# Side-chain swaps in a minibinder against NifU

The target is the nitrogen fixation protein NifU from Mycoplasmatota.

Target sequence: MHFNQNEAREIVMKHYMNPENKKNLNEATDTQSFFSTSCADKLVLKRKWKGDLLDEVSFDGHGCAIFLASTDIFLNLIKNKNKDEIARIKEIYTKFVKQENLTEEEISSLGELWVFFNVKTHLNRVNCALLISESILK

Starting binder: NKLREKIKERAFEYIKAYLNYFNDDISKEEKEAIINEVIEAFLNGKEISAENMSPRVKKVKEDLKIIKLILKKTVKQLQ

The predicted pose of the binder on its target:
Amino acid sequence: MHFNQNEAREIVMKHYMNPENKKNLNEATDTQSFFSTSCADKLVLKRKWKGDLLDEVSFDGHGCAIFLASTDIFLNLIKNKNKDEIARIKEIYTKFVKQENLTEEEISSLGELWVFFNVKTHLNRVNCALLISESILK
Amino acid sequence: NKLREKIKERAFEYIKAYLNYFNDDISKEEKEAIINEVIEAFLNGKEISAENMSPRVKKVKEDLKIIKLILKKTVKQLQ
Repeated sequence: MHFNQNEAREIVMKHYMNPENKKNLNEATDTQSFFSTSCADKLVLKRKWKGDLLDEVSFDGHGCAIFLASTDIFLNLIKNKNKDEIARIKEIYTKFVKQENLTEEEISSLGELWVFFNVKTHLNRVNCALLISESILK
Repeated sequence: NKLREKIKERAFEYIKAYLNYFNDDISKEEKEAIINEVIEAFLNGKEISAENMSPRVKKVKEDLKIIKLILKKTVKQLQ
């Protein structure tokens, strides 16, 4: 599958400059902070769980553009999904970022996360891209 | 003026983030010099092209279209 590099750059910058999910969440049932092991990224995650269902979610924090954009895009994809669905998306996204084999259906399920197709060329960017998926179910 | 300085500061942050991710073969110092030169040209209404600016700007020639877009969006964001 061929990925358009210019389209990816525009989508990343869109989510970095004007994130949809970087906001306060008044009715959060939990607030938790996560940190990257290899860079200065800080994620503050606010979630409203209704049983297994992620009813509402938002984030705050600071870090590189890859961290901020991947967080915003990932949250768009996993809103209103249950923990099993989120775990499946996390598994597929982890394989994608690490450039492991995936079917076209699996790649399609990632939505805009395809823009991170080339982060493995820089190991520190892999950690930035995966912080949200590693954190969301904790 | 305060708006001009706020635009410079915000645009510098955004363009640096863009180049750090999409163009990592430029040193930190040269990257910052290029960014400041391009921002000043934009704010002064000057043409932004590799041919009309200092030689170092050639290193980001392929990025100039997106850099200009970032600058325009930054101005709109802060108005």

Every structure and binding outcome here is a computed prediction, not a measurement.

## Round 1: Asn20→Thr/Thr74→Ile

Predicted binding decreases with these swaps. Binder Asn20, in helix 1, hydrogen-bonds through its backbone to target Arg125, while Thr74, in helix 3, only grazes target Met17. The variant cannot be placed reliably on the target, so neither swap can be singled out.

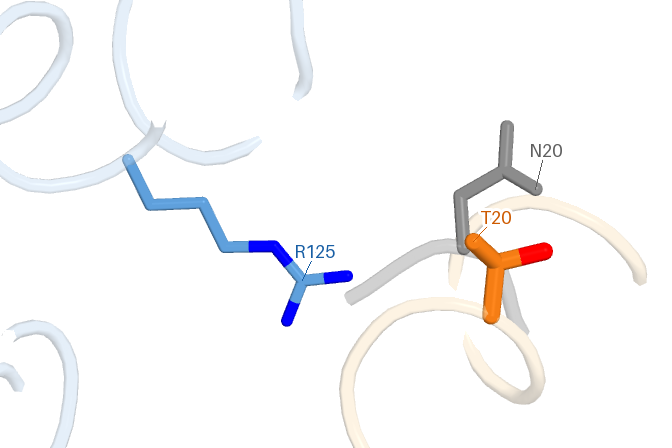
Asn20→Thr near target Arg125, with the old side chain gray, the new one orange and target residues blue. In every panel, a dashed line is a polar contact in that particular model; the discussion ignores those that don't recur across predictions.

## Round 2: Asn20→Phe/Phe22→Tyr

The predicted outcome is a steep decline. Binder Phe22, in helix 1, rests against target Arg9 and Val12. A hydroxyl there might be awkward to bury, or the ring at position 20 too bulky, but the variant's placement is too uncertain to tell.

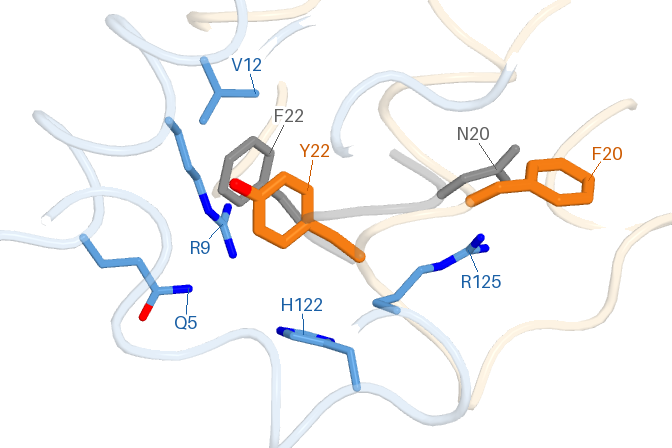
Asn20→Phe/Phe22→Tyr with target Gln5, Arg9, Val12, His122 and Arg125.

## Round 3: Lys73→Met

This variant is predicted to bind much more tightly than the starting design. Lys73, in binder helix 3, lies against target Met17, and methionine keeps that contact while also reaching target Lys14. An uncharged, flexible chain plausibly suits both Met17 and the hydrocarbon stem of Lys14, and it removes a positive charge near that lysine.

Elsewhere, binder Leu69 meets target Glu10, while binder Tyr21 leaves target Val119 and binder Asp24 loses its hydrogen bond to target His122. Met73 is carried forward in the best design so far.

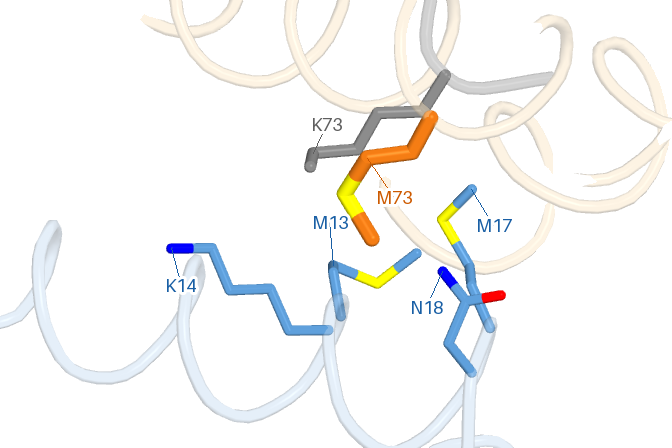
Lys73→Met with target Met13, Lys14, Met17 and Asn18.

## Round 4: Gln77→Asn

This swap seems inconsequential for predicted binding. Binder Gln77, late in helix 3, hydrogen-bonds to target Asn18 and the backbone of Met17. The shorter asparagine keeps only the Asn18 bond, and binder Asp24 gains a salt bridge to target Arg125. The lost bond may be minor or compensated. Gln77 stays.

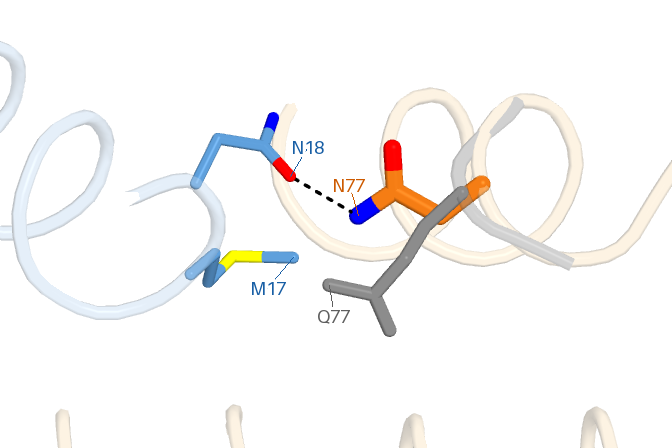
Gln77→Asn with target Met17 and Asn18.

## Round 5: Tyr14→Phe

The swap is modelled as affinity-reducing. At position 14 in binder helix 1, both rings lie against target Tyr16 and Met17, and the variant also gains the Asp24 salt bridge. The tyrosine hydroxyl appears to matter, though the contacts do not show why.

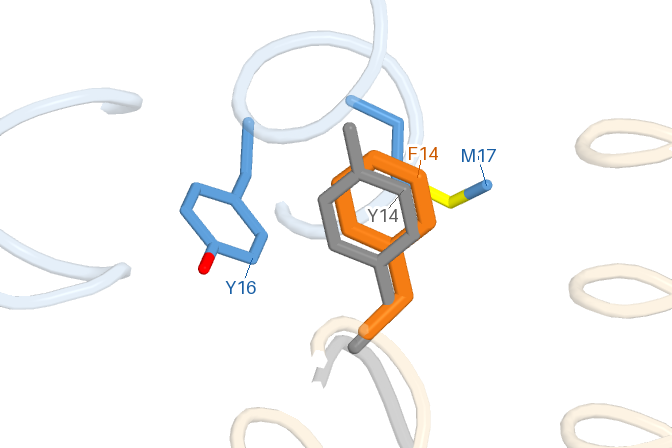
Tyr14→Phe with target Tyr16 and Met17.

## Round 6: Ile66→Val

Judged against the best design so far, the predicted hold is neither firmer nor looser. Binder Ile66, in helix 3, sits against target Arg9 and Glu10. Valine, one carbon smaller, merely brushes these and target Asn6 and Met13, suggesting that close packing here adds little. Ile66 is kept.

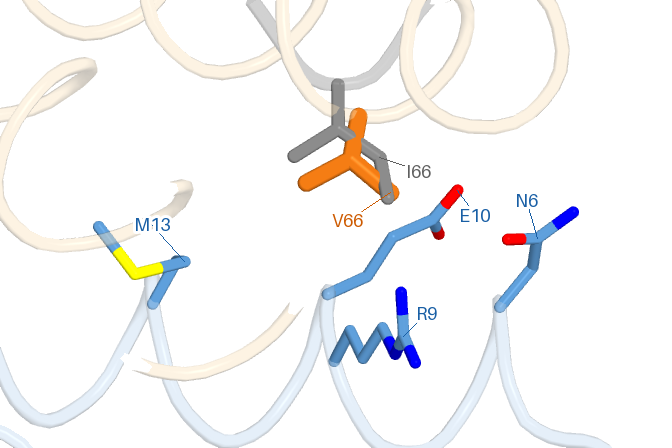
Ile66→Val with target Asn6, Arg9, Glu10 and Met13.

## Round 7: Tyr21→Phe

Predicted binding is essentially unchanged. Binder Tyr21, in helix 1, contacts target Ala65 and Arg125, and its backbone hydrogen-bonds to that arginine. Phenylalanine preserves all this and adds target Cys64 and Ile66. The hydroxyl looks dispensable, but the wider contact brings no gain, so Tyr21 remains.

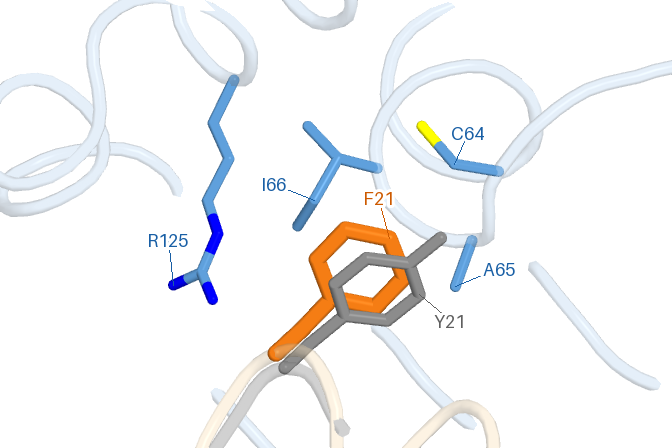
Tyr21→Phe with target Cys64, Ala65, Ile66 and Arg125.

## Round 8: Asn36→Lys/Ile66→Val

The computed outcome is no appreciable change. Position 36, in binder helix 2, makes no lasting target contact with either side chain, and Val66 again touches only lightly. Binder Lys65 forms a salt bridge with target Glu10, and Asp24 regains its bond to target His122, without net benefit. Neither swap is kept.

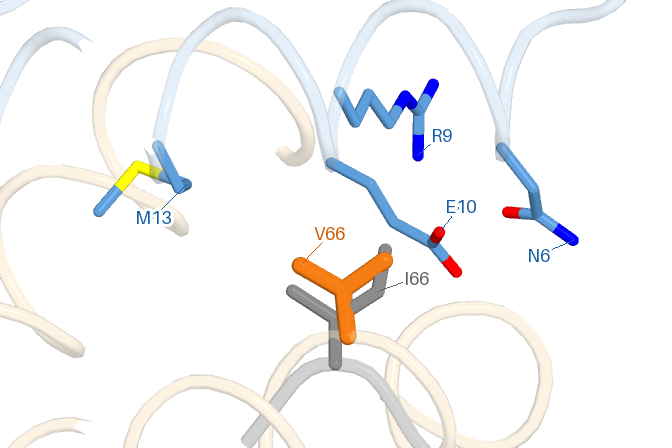
Ile66→Val with target Asn6, Arg9, Glu10 and Met13.

## Round 9: Leu69→Pro

This variant is predicted to bind far less tightly than the best design so far. Binder Leu69 lies against target Glu10, whereas proline has no stable contact. Binder Met73 also loses target Lys14, although the Asp24 bond to His122 returns. Proline lacks the backbone NH that a helix needs, so it probably distorts helix 3 and displaces Met73, one turn along.

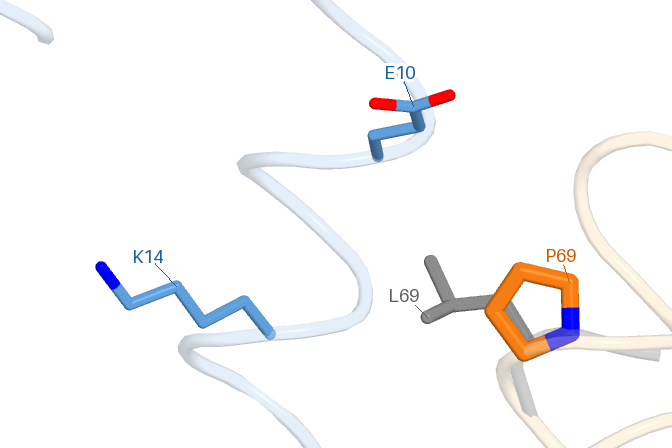
Leu69→Pro with target Glu10 and Lys14.

## Round 10: Tyr14→Glu

The swap appears strongly unfavorable to predicted binding. It replaces the binder ring lying against target Tyr16 and Met17 with a smaller, charged group, and no trustworthy bound arrangement emerges. A carboxylate is probably a poor partner for this largely nonpolar patch.

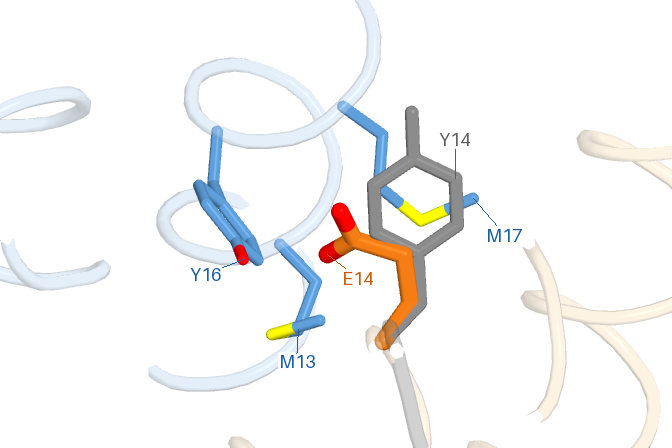
Tyr14→Glu, laid onto the earlier design's pose, with target Met13, Tyr16 and Met17.

## Round 11: Tyr14→His

The prediction marks this swap as sharply affinity-reducing. Histidine still touches target Tyr16 and Met17, and binder Asp24 engages both His122 and Arg125 on the target. The contacts alone do not explain the drop. Taken with phenylalanine and glutamate, it suggests that the position favors both a large aromatic surface and tyrosine's hydroxyl.

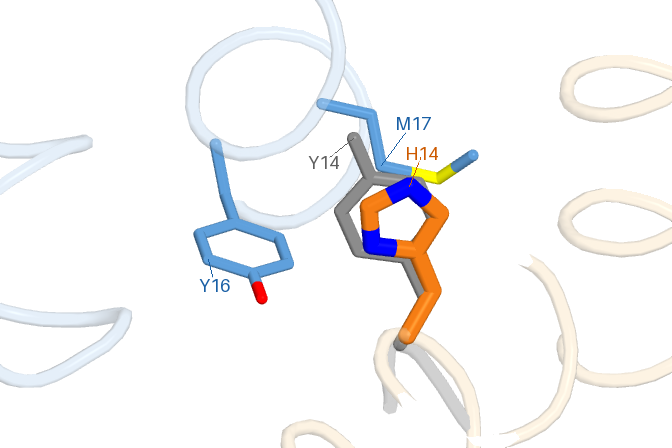
Tyr14→His with target Tyr16 and Met17.

## Round 12: Ile70→Thr

The modelled hold is looser than that of the best design so far. Binder Ile70, in helix 3, spans target Met13 and Met17, but threonine reaches only Met17. A smaller, polar side chain likely covers this greasy pair poorly, and the two Asp24 bonds that reappear do not make up for it.

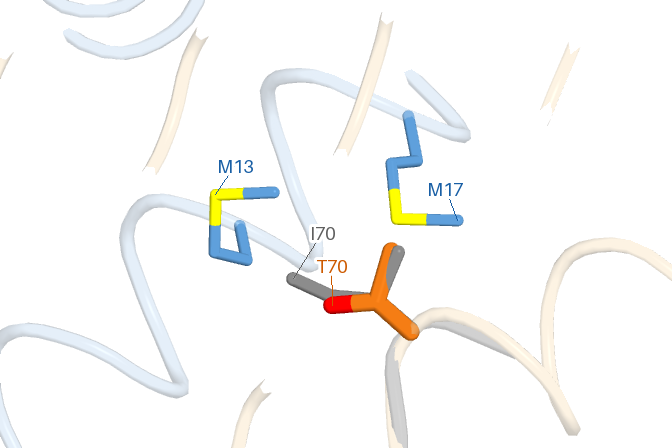
Ile70→Thr with target Met13 and Met17.

## Round 13: Tyr18→His

Predicted binding falls sharply. Binder Tyr18, in helix 1, leans on target Arg9 and Met13. Histidine retains both partners, and Asp24 again makes both bonds, so no lost contact accounts for the result. The smaller, more polar ring may be a poorer surface for the methionine and the arginine's flat, charged end.

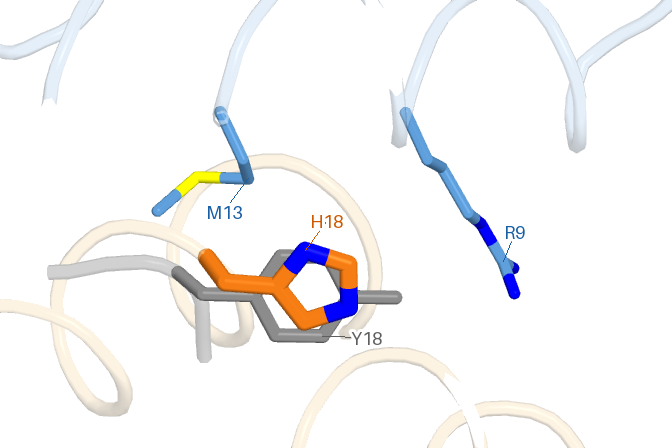
Tyr18→His with target Arg9 and Met13.

## Round 14: Ile70→Tyr

The outcome is a large predicted decline. Where binder Ile70 nestles against target Met13 and Met17, tyrosine leaves the complex without a dependable model. Crowding is a plausible cause. Together with threonine, this points to a site that prefers a medium-sized, nonpolar side chain.

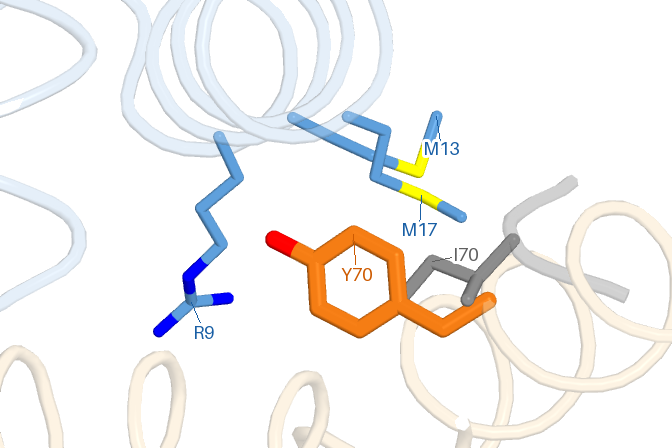
Ile70→Tyr with target Arg9, Met13 and Met17.

## Round 15: Lys28→Glu/Ile66→Phe

This variant is expected to bind less tightly than the best design so far. Position 28, in binder helix 2, has no persistent target contact before or after. Phe66 extends isoleucine's reach from target Arg9 and Glu10 to Asn6 and Met13, and binder Tyr14 and Tyr18 gain hydrogen bonds around target Tyr16 and Met17.

However, binder Leu69 loses target Glu10, and Met73 loses target Lys14. The ring may push helix 3 out of position, though an effect of the charge reversal at 28 cannot be excluded.

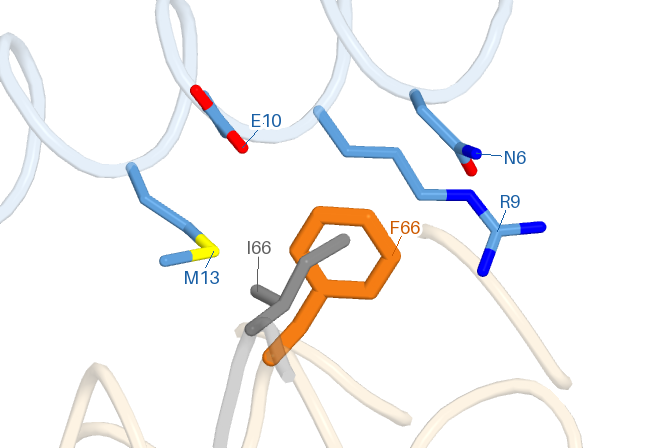
Ile66→Phe with target Asn6, Arg9, Glu10 and Met13.

## Round 16: Tyr21→Ala/Lys65→Arg

The pair appears highly favorable to predicted binding. Binder Ala21 gives up tyrosine's side-chain contacts with target Ala65 and Arg125, touches target Ile66 instead, and keeps the backbone hydrogen bond to Arg125. In helix 3, Lys65 only skims target Glu10, whereas Arg65 forms a salt bridge with it. Binder Phe22 also reaches target Ile66, and Asp24 bonds to target His122 and Arg125.

Removing the ring may let the end of helix 1 settle closer, while arginine's longer reach may secure Glu10. Neither swap is tested alone, so the credit cannot be divided. Both are carried forward.

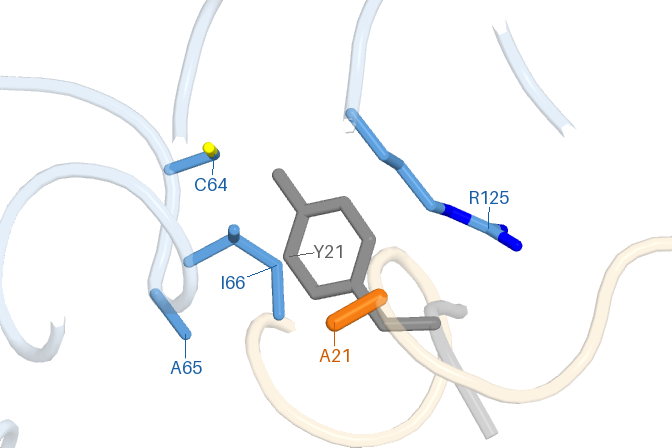
Tyr21→Ala with target Cys64, Ala65, Ile66 and Arg125.

## The final design

The best design overall carries Tyr21→Ala/Lys65→Arg/Lys73→Met. It is predicted to bind far better than the starting design, with a confidently modelled interface.

Final binder: NKLREKIKERAFEYIKAYLNAFNDDISKEEKEAIINEVIEAFLNGKEISAENMSPRVKKVKEDLRIIKLILKMTVKQLQ

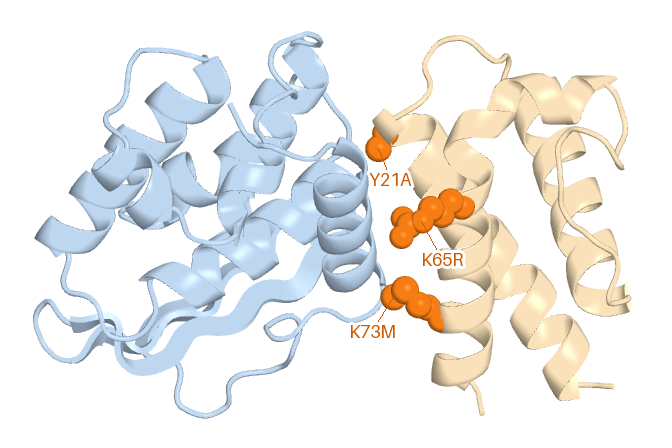
The final complex, with the target pale blue, the binder pale orange and side chains that differ from the start as orange spheres.

## What this target wants from a binder

The predictions favor nonpolar cover for target Met13, Tyr16 and Met17. On binder helix 1, that means tyrosines at 14 and 18, with Phe22 beside target Val12 and Ile66. On helix 3, it means isoleucine at 70 and methionine rather than lysine at 73. Position 66 accepts isoleucine or valine, and 77 accepts glutamine or asparagine. Position 21 needs no ring, and does best as alanine in combination with Arg65.

Around this core, the favored design pairs binder Asp63 with target Arg9, Arg65 with target Glu10, and Asp24 with target His122 and Arg125, while the backbone at 20 and 21 also holds Arg125. Extra polar contacts are no guarantee, since the Asp24 bonds also appear in variants predicted to be much weaker.

The predictions disfavor smaller or charged replacements for Tyr14, histidine at 18, threonine or tyrosine at 70, and proline within helix 3. Changes at 20, tyrosine at 22 and phenylalanine at 66 also warrant caution, although these are seen only in paired swaps.